The binder covers a surface made largely of loops on a lysidine-tRNA(Ile) synthetase C-terminal domain-containing protein from unclassified Candidatus Rokubacteria. A glycine-rich loop carrying a phenylalanine lies at the center, flanked by arginines and small nonpolar residues. The binder is an antibody Fv, with heavy (HC) and light (LC) variable domains numbered sequentially along each chain. All structures are computational predictions, and all outcomes are calculated from their interfaces rather than measured.

Target sequence: MSGPRLRLSTRRAPALAPRTLVPPARLALPEIGRTLEARVLDARDYAIPRGPDRVAFDADALPGALAVRCRRAGDRFTPFGGGERRLKTFLIDAKVPRWERGRVPLVEAAGAILWVAGFRRGALAPVTAASRRVLELALSPPALPR

Starting design: VH: QVQLQESGPGLVKPSETLSLTCTVSGGSISSGDYFWGWIRQPPGKGLEWIGSIYYDRSSNYNPSLKSRVTISVDTSKNQFSLKMNSMTAADTAVYYCARTDGGLTEGERIIDGFAFDYWGQGTLVTVSS VL: QSALTQPPSVSGAPGQRVAISCTGSSAKDGRYGFIHWYQQLPRTAPKLLIYGGKGRPSGVPDRFSGSQSGTSASLVITGLQPEDEADYFCQSFDVIKNITVFGTGTKVTVL

In silico complex, binder last:
Amino acid sequence: MSGPRLRLSTRRAPALAPRTLVPPARLALPEIGRTLEARVLDARDYAIPRGPDRVAFDADALPGALAVRCRRAGDRFTPFGGGERRLKTFLIDAKVPRWERGRVPLVEAAGAILWVAGFRRGALAPVTAASRRVLELALSPPALPR
Amino acid sequence: QVQLQESGPGLVKPSETLSLTCTVSGGSISSGDYFWGWIRQPPGKGLEWIGSIYYDRSSNYNPSLKSRVTISVDTSKNQFSLKMNSMTAADTAVYYCARTDGGLTEGERIIDGFAFDYWGQGTLVTVSS
Amino acid sequence: QSALTQPPSVSGAPGQRVAISCTGSSAKDGRYGFIHWYQQLPRTAPKLLIYGGKGRPSGVPDRFSGSQSGTSASLVITGLQPEDEADYFCQSFDVIKNITVFGTGTKVTVL
Repeated sequence: MSGPRLRLSTRRAPALAPRTLVPPARLALPEIGRTLEARVLDARDYAIPRGPDRVAFDADALPGALAVRCRRAGDRFTPFGGGERRLKTFLIDAKVPRWERGRVPLVEAAGAILWVAGFRRGALAPVTAASRRVLELALSPPALPR
Repeated sequence: QVQLQESGPGLVKPSETLSLTCTVSGGSISSGDYFWGWIRQPPGKGLEWIGSIYYDRSSNYNPSLKSRVTISVDTSKNQFSLKMNSMTAADTAVYYCARTDGGLTEGERIIDGFAFDYWGQGTLVTVSS
Repeated sequence: QSALTQPPSVSGAPGQRVAISCTGSSAKDGRYGFIHWYQQLPRTAPKLLIYGGKGRPSGVPDRFSGSQSGTSASLVITGLQPEDEADYFCQSFDVIKNITVFGTGTKVTVL
């Protein structure tokens, strides 16, 4: 009646490989089944998007090339409206599922985390009344519910 | 609709810790749409922002008060709290809790906001001598 | 060290126009986001009067108007009425320090 008992182990999904992002661009992230789109828009009449998957920054306050990577030991993050903290602690407090933490895209500008993509914008390069151009970053919907 | 109410002792001895709680009704802290702040006003003086907190416990403080202030949030009770150590007579003030949109406002706006749209009634805290 | 400077007081007769300035420190361009304004009547909590430089919440009379250019903002009260006698505060977010800042406050007196 019973055959050999096969134990299915959870496999770690592949970590997000580092990439360069030069806006405007579309960047495939096949490890997570998502696409990151970067657009440069006029700041006049730009409406700040809702939701965790689309964010806006002052394009003129950023370098022309950004990095997209997964977390590293010792990463620090300054959430918008908050103080600098360790990324690990932030991910725990933001209730990011443990199995997802190594696959969350981090958009980095000049060595500092700009966006914890899909979860929280950072405090860098804020859009202000003086901004002329907006960098909009958008992460495509996930293939499965979070 | 949304209401905020401060609670806590009205009298604190010098050198002791102030502890205040703000209870939110008619809205949810855990929705992530807003930041939650503490502001104080000494009698006859201006408004001083103490600090603000988001539901993910991201917090920020007035640099002049940061060394002795902690703000915390309890989403299960829909409350956020203020602790301020080492109270002195200069800390006698009306303490307000308030809600702010955190700069996520959209529509006719394109910039980060942080306007405080709902305020508690305020509670007077006197530091006795 | 963040400062939003307001005149300590302004006054006007009923029906007149008064203006209250709010100026960030001489820190460079874009340090402060939009300026918001609060009216505080005696013995009451502050009330949001103007948001985002010029927006009026529901219930705020149109004789209150705001404007902003860069780090300088102005609140204008036209048709001044006795009930407008109050303290007025500006407020913004210091986007460089990532913190909230209130202005020094202005008492409006109706003569």

Initially, HC Phe35, HC Phe114 and LC Phe93 gather around target Phe80, while HC Asp112 forms a salt bridge with target Arg121. Each mutant is compared with the parent, meaning the best design so far.

The first mutant combines HC p.Tyr54Arg, HC p.Asp56Leu and LC p.Val95Phe. HC Tyr54 rests against target Arg120, and LC Val95 against target Pro126. HC Asp56 forms a salt bridge with target Arg120, touches Ala94 and makes a backbone hydrogen bond to Arg85. The mutant is far inferior by the score, and no reliable binding mode emerges. Removing a negative charge and adding a positive one beside target Arg120 is a plausible cause, although the three mutations cannot be separated.

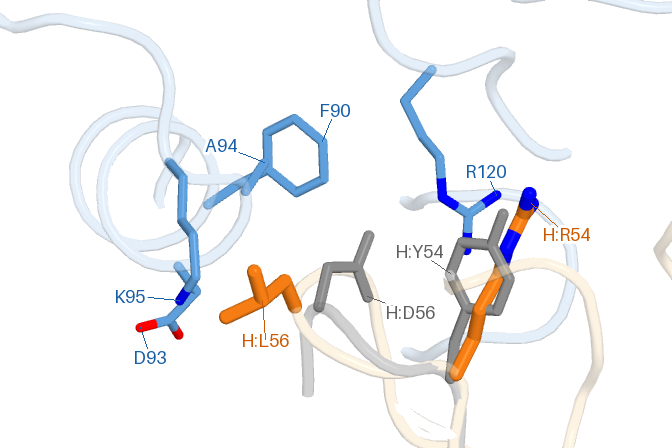
HC p.Asp56Leu and p.Tyr54Arg, overlaid on the earlier design's pose near target Phe90, Ala94 and Arg120, with old side chains gray, new ones orange and target residues blue. In every panel, a dashed line is a polar contact in that particular model; the text follows the consensus of the predictions, so the two can differ.

HC p.Tyr54Trp, HC p.Arg109Asn and LC p.Phe34Trp come together. The original residues respectively contact target Arg120, graze target Tyr46 to Ile48, and lie against target Ala129. The combination is computed to be unfavorable. Its placement is uncertain, so crowding by either tryptophan is only a conjecture.

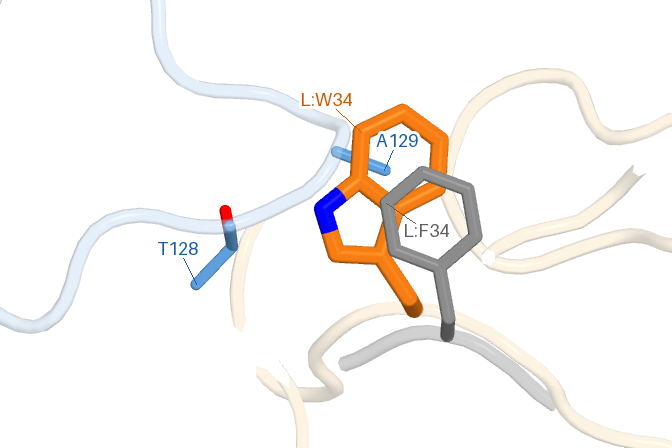
LC p.Phe34Trp beside target Thr128 and Ala129.

HC p.Asp56Ser alone replaces the aspartate that pairs with target Arg120 and contacts Arg85 and Ala94. This is predicted to destabilize the complex, and the model no longer settles on a dependable pose. Serine is polar but shorter and uncharged, which suggests that the salt bridge helps anchor the binder.

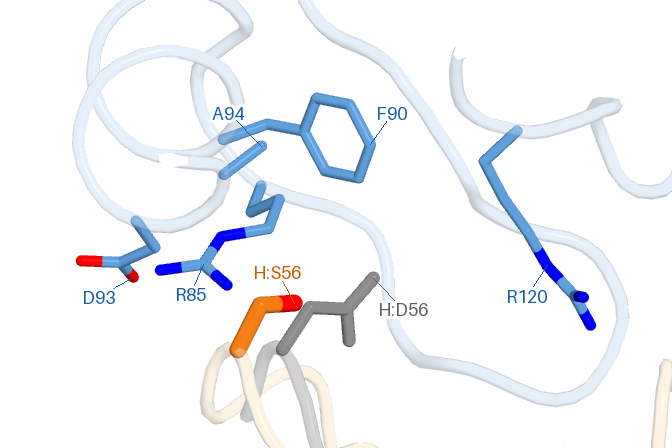
HC p.Asp56Ser with target Arg85, Phe90, Ala94 and Arg120.

HC p.Thr105Val is paired with LC p.Asn98Leu. The threonine has no consistent target contact, whereas the asparagine hydrogen-bonds to the backbone of target Gly82. The modelled interface deteriorates sharply, leaving no trustworthy pose. A leucine side chain cannot make that bond, the likelier explanation, though the valine may also affect the shape of HC CDR3.

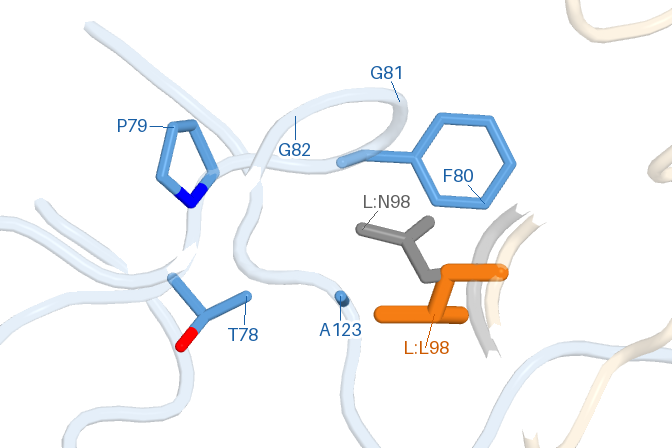
LC p.Asn98Leu near target Phe80, Gly81 and Gly82.

HC p.Tyr54Phe removes the hydroxyl from the ring that lies against target Arg120. The mutant is superior by the score and becomes the parent. The ring keeps its contact. Elsewhere, HC Arg57 reaches target Asp93 and HC Arg109 meets target Ile48, while HC Phe114 leaves target Gly81. An aromatic face suits an arginine, and the hydroxyl may have carried a desolvation cost with little return.

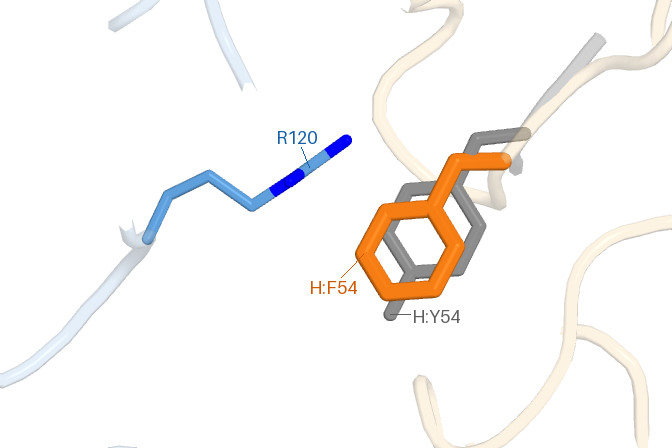
HC p.Tyr54Phe beside target Arg120.

HC p.Phe35Met puts a flexible side chain in place of a ring touching target Phe80 and Gly81. The score is essentially unchanged, and the parent stays. Methionine keeps only the Gly81 contact, and HC Arg109 loses target Ile48. New contacts may compensate, including HC Phe114 with target Gly81 and LC Phe34 with target Thr128.

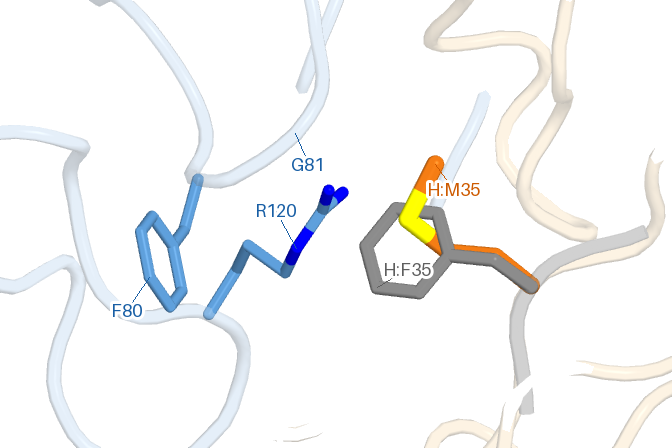
HC p.Phe35Met with target Phe80, Gly81 and Arg120.

LC p.Val95Arg alters a residue that, in this parent, sits against target Pro126 and Thr128. The mutation is computed to be unfavorable. Arginine retains both contacts and HC Asp101 gains a salt bridge with target Arg50, but HC Asp56 loses target Phe90 and HC Arg109 loses target Ile48. The site probably suits a compact nonpolar group better than a long charged one that finds no partner.

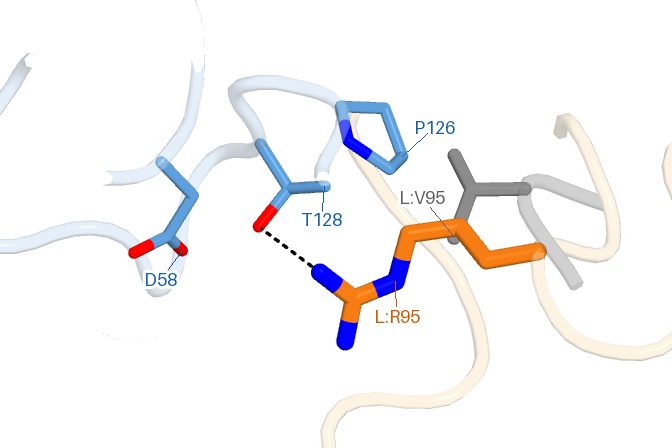
LC p.Val95Arg with target Asp58, Pro126 and Thr128.

Another mutant carries HC p.Tyr34Leu, HC p.Asn60Tyr and LC p.Asn98Arg. HC Tyr34 makes no lasting contact, HC Asn60 touches target Gly82, and LC Asn98 hydrogen-bonds to the backbone of target Gly81 and Gly82. The set is predicted to destabilize the complex severely, and the binder cannot be placed with confidence. The glycine-rich loop may leave little room for larger side chains, but no single mutation can be blamed.

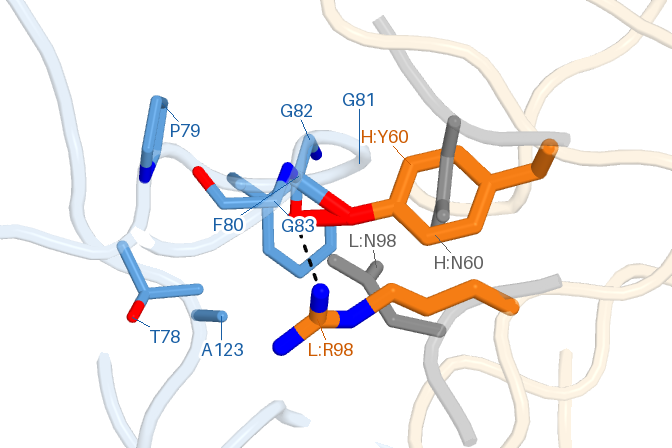
LC p.Asn98Arg and HC p.Asn60Tyr along the target loop from Thr78 to Gly83.

HC p.Gly103Phe adds a side chain at a CDR3 position with no regular target contact. The modelled interface improves, and the mutation is carried forward. The pose shifts, and the ring lies against target Ile48 and Arg50. HC Asp101 pairs with target Arg50, while HC Ile110 touches target Ala47 and forms a backbone-to-backbone hydrogen bond with Ile48. These gains appear to outweigh the contacts lost between HC Asp56 and target Phe90 and between HC Arg109 and target Ile48. The ring probably helps by covering nonpolar surface on this flanking loop.

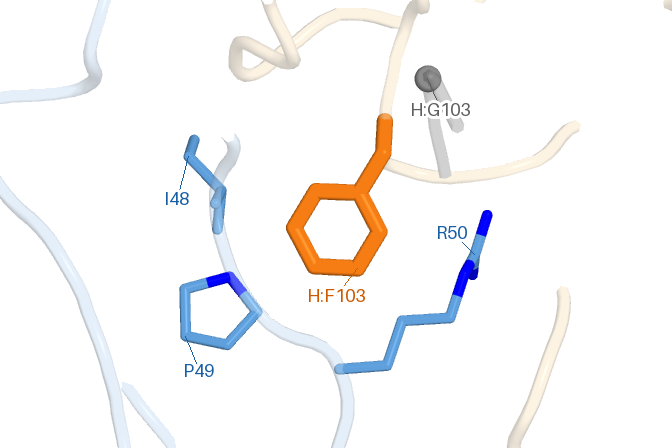
HC p.Gly103Phe with target Ile48, Pro49 and Arg50.

HC p.Glu108Tyr replaces a glutamate that only brushes target Asp45, Tyr46 and Ala47. The computed effect is about neutral, so the parent is retained. The tyrosine settles against target Ala47 and HC Tyr55 hydrogen-bonds to the backbone of target Ala94. However, HC Ile110 gives up target Ala47 and HC Asp112 loses target Pro126, so gains and losses seem to cancel.

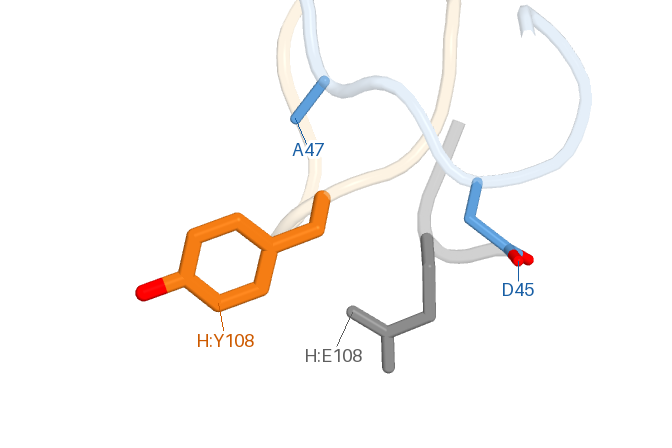
HC p.Glu108Tyr near target Asp45 and Ala47.

HC p.Gly102Gln and HC p.Ile111Tyr change a glycine in marginal contact with target Phe80 and an isoleucine lying against target Val127 and Thr128. Together they are predicted to stabilize the complex, and both enter the parent. The glutamine presses against target Phe80, while the tyrosine merely skims target Ile48. HC Asp56 regains target Phe90 and LC Asn98 closes on target Gly81. HC Phe35 loses target Phe80, and HC Ser58 and Ser59 lose hydrogen bonds to target Arg85 and Gly83. Filling space beside target Phe80 could explain the gain, but neither mutation is tested alone.

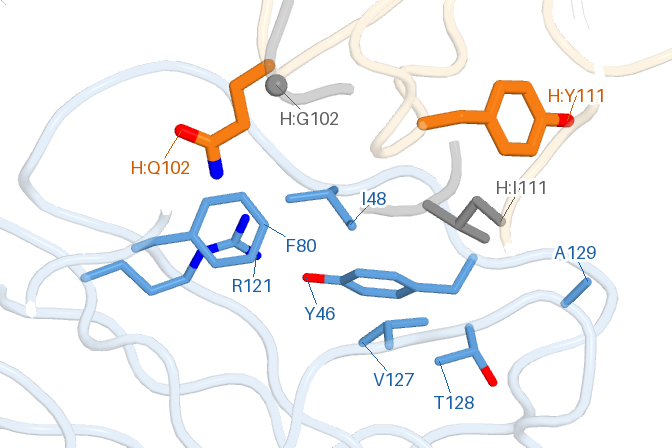
HC p.Ile111Tyr and p.Gly102Gln with target Ile48, Phe80, Val127 and Thr128.

HC p.Glu108Asp shortens a side chain that now just reaches target Ala47. By the score, this mutant is inferior. The aspartate has no persistent target contact, yet HC Ser58 and Ser59 recover their hydrogen bonds. The contacts do not explain the decline.

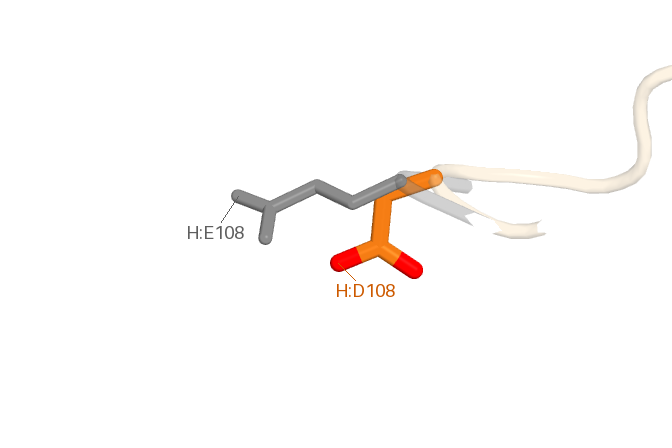
HC p.Glu108Asp, with no target residue near enough to be drawn.

HC p.Phe35Tyr, HC p.Arg109Lys and LC p.Gly33Arg are introduced together. In the parent, the phenylalanine touches target Gly81, the arginine touches target Ala47, and the glycine has no stable contact. The combination is computed to be favorable and becomes the parent, with a shifted pose. HC Tyr35 keeps target Gly81 and hydrogen-bonds to target Arg120 and the Phe80 backbone. HC Lys109 keeps target Ala47 and forms a salt bridge with Asp45. LC Arg33 bonds to the backbone of target Thr128 and lies against Ala129. HC Asp33 replaces HC Asp101 as the partner of target Arg50, while HC Phe103 leaves target Ile48 and HC Asp56 leaves target Phe90. The added polar pairings probably account for the gain, though their individual shares are unknown.

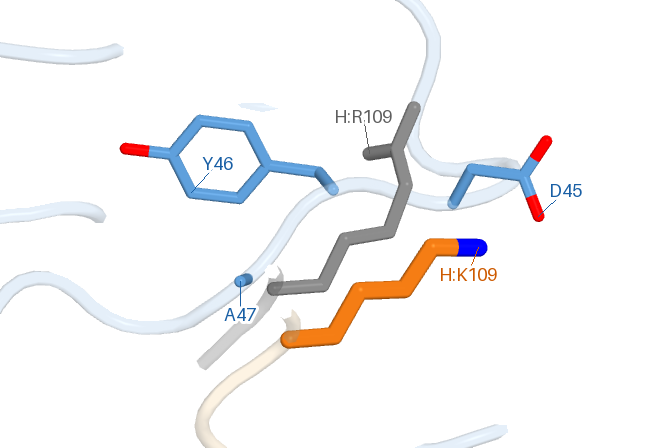
HC p.Arg109Lys with target Asp45, Tyr46 and Ala47.

HC p.Asn60Leu and HC p.Phe103Glu replace residues that contact target Gly82 and Arg50, respectively. The modelled interface deteriorates greatly, and no credible pose is found. Although glutamate could in principle pair with target Arg50, it removes a ring that helped earlier and adds a charge where HC Asp33 already supplies one. Leucine may also be a poor match for the exposed backbone at target Gly82. Either or both could be responsible.

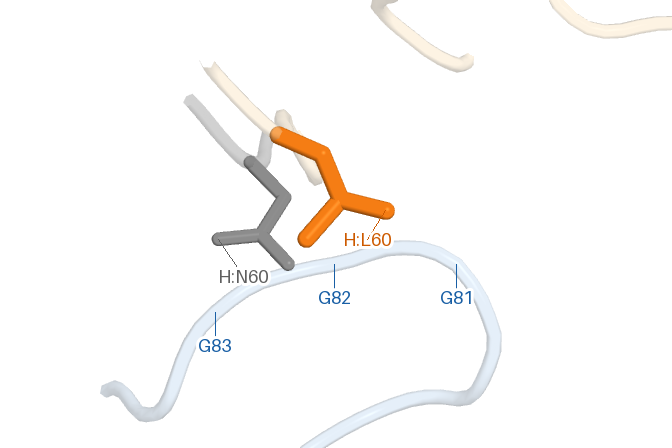
HC p.Asn60Leu beside target Gly81, Gly82 and Gly83.

The best design therefore carries HC p.Phe35Tyr, p.Tyr54Phe, p.Gly102Gln, p.Gly103Phe, p.Arg109Lys and p.Ile111Tyr, together with LC p.Gly33Arg. It is far superior to the starting design by the score, and its interface is predicted with confidence.

Final design: VH: QVQLQESGPGLVKPSETLSLTCTVSGGSISSGDYYWGWIRQPPGKGLEWIGSIFYDRSSNYNPSLKSRVTISVDTSKNQFSLKMNSMTAADTAVYYCARTDQFLTEGEKIYDGFAFDYWGQGTLVTVSS VL: QSALTQPPSVSGAPGQRVAISCTGSSAKDGRYRFIHWYQQLPRTAPKLLIYGGKGRPSGVPDRFSGSQSGTSASLVITGLQPEDEADYFCQSFDVIKNITVFGTGTKVTVL

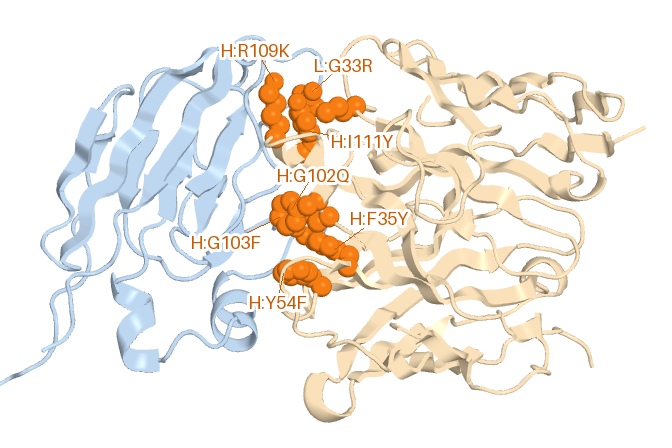
The whole final complex, with the target pale blue, the binder pale orange and side chains that differ from the start as orange spheres.

The predictions favor a binder that surrounds target Phe80 with aromatic and other close-fitting side chains, here HC Gln102, HC Phe114, LC Phe93 and LC Val95. Along the adjoining glycine-rich backbone they favor the small polar HC Asn60 and LC Asn98, although these are only ever replaced alongside other mutations. The target's arginines are best met with carboxylates and rings: HC Asp56 and Phe54 at Arg120, HC Asp33 and Phe103 at Arg50, and HC Asp112 at Arg121. Single mutations support this for HC positions 54, 56 and 103. The polar contacts of HC Tyr35, HC Lys109 and LC Arg33 are favored as a group.

The predictions argue against removing the charge at HC position 56, placing arginine at LC position 95, or shortening HC Glu108 to aspartate. With less certainty, they also disfavor bulky or hydrophobic replacements for the asparagines that face the glycine-rich loop.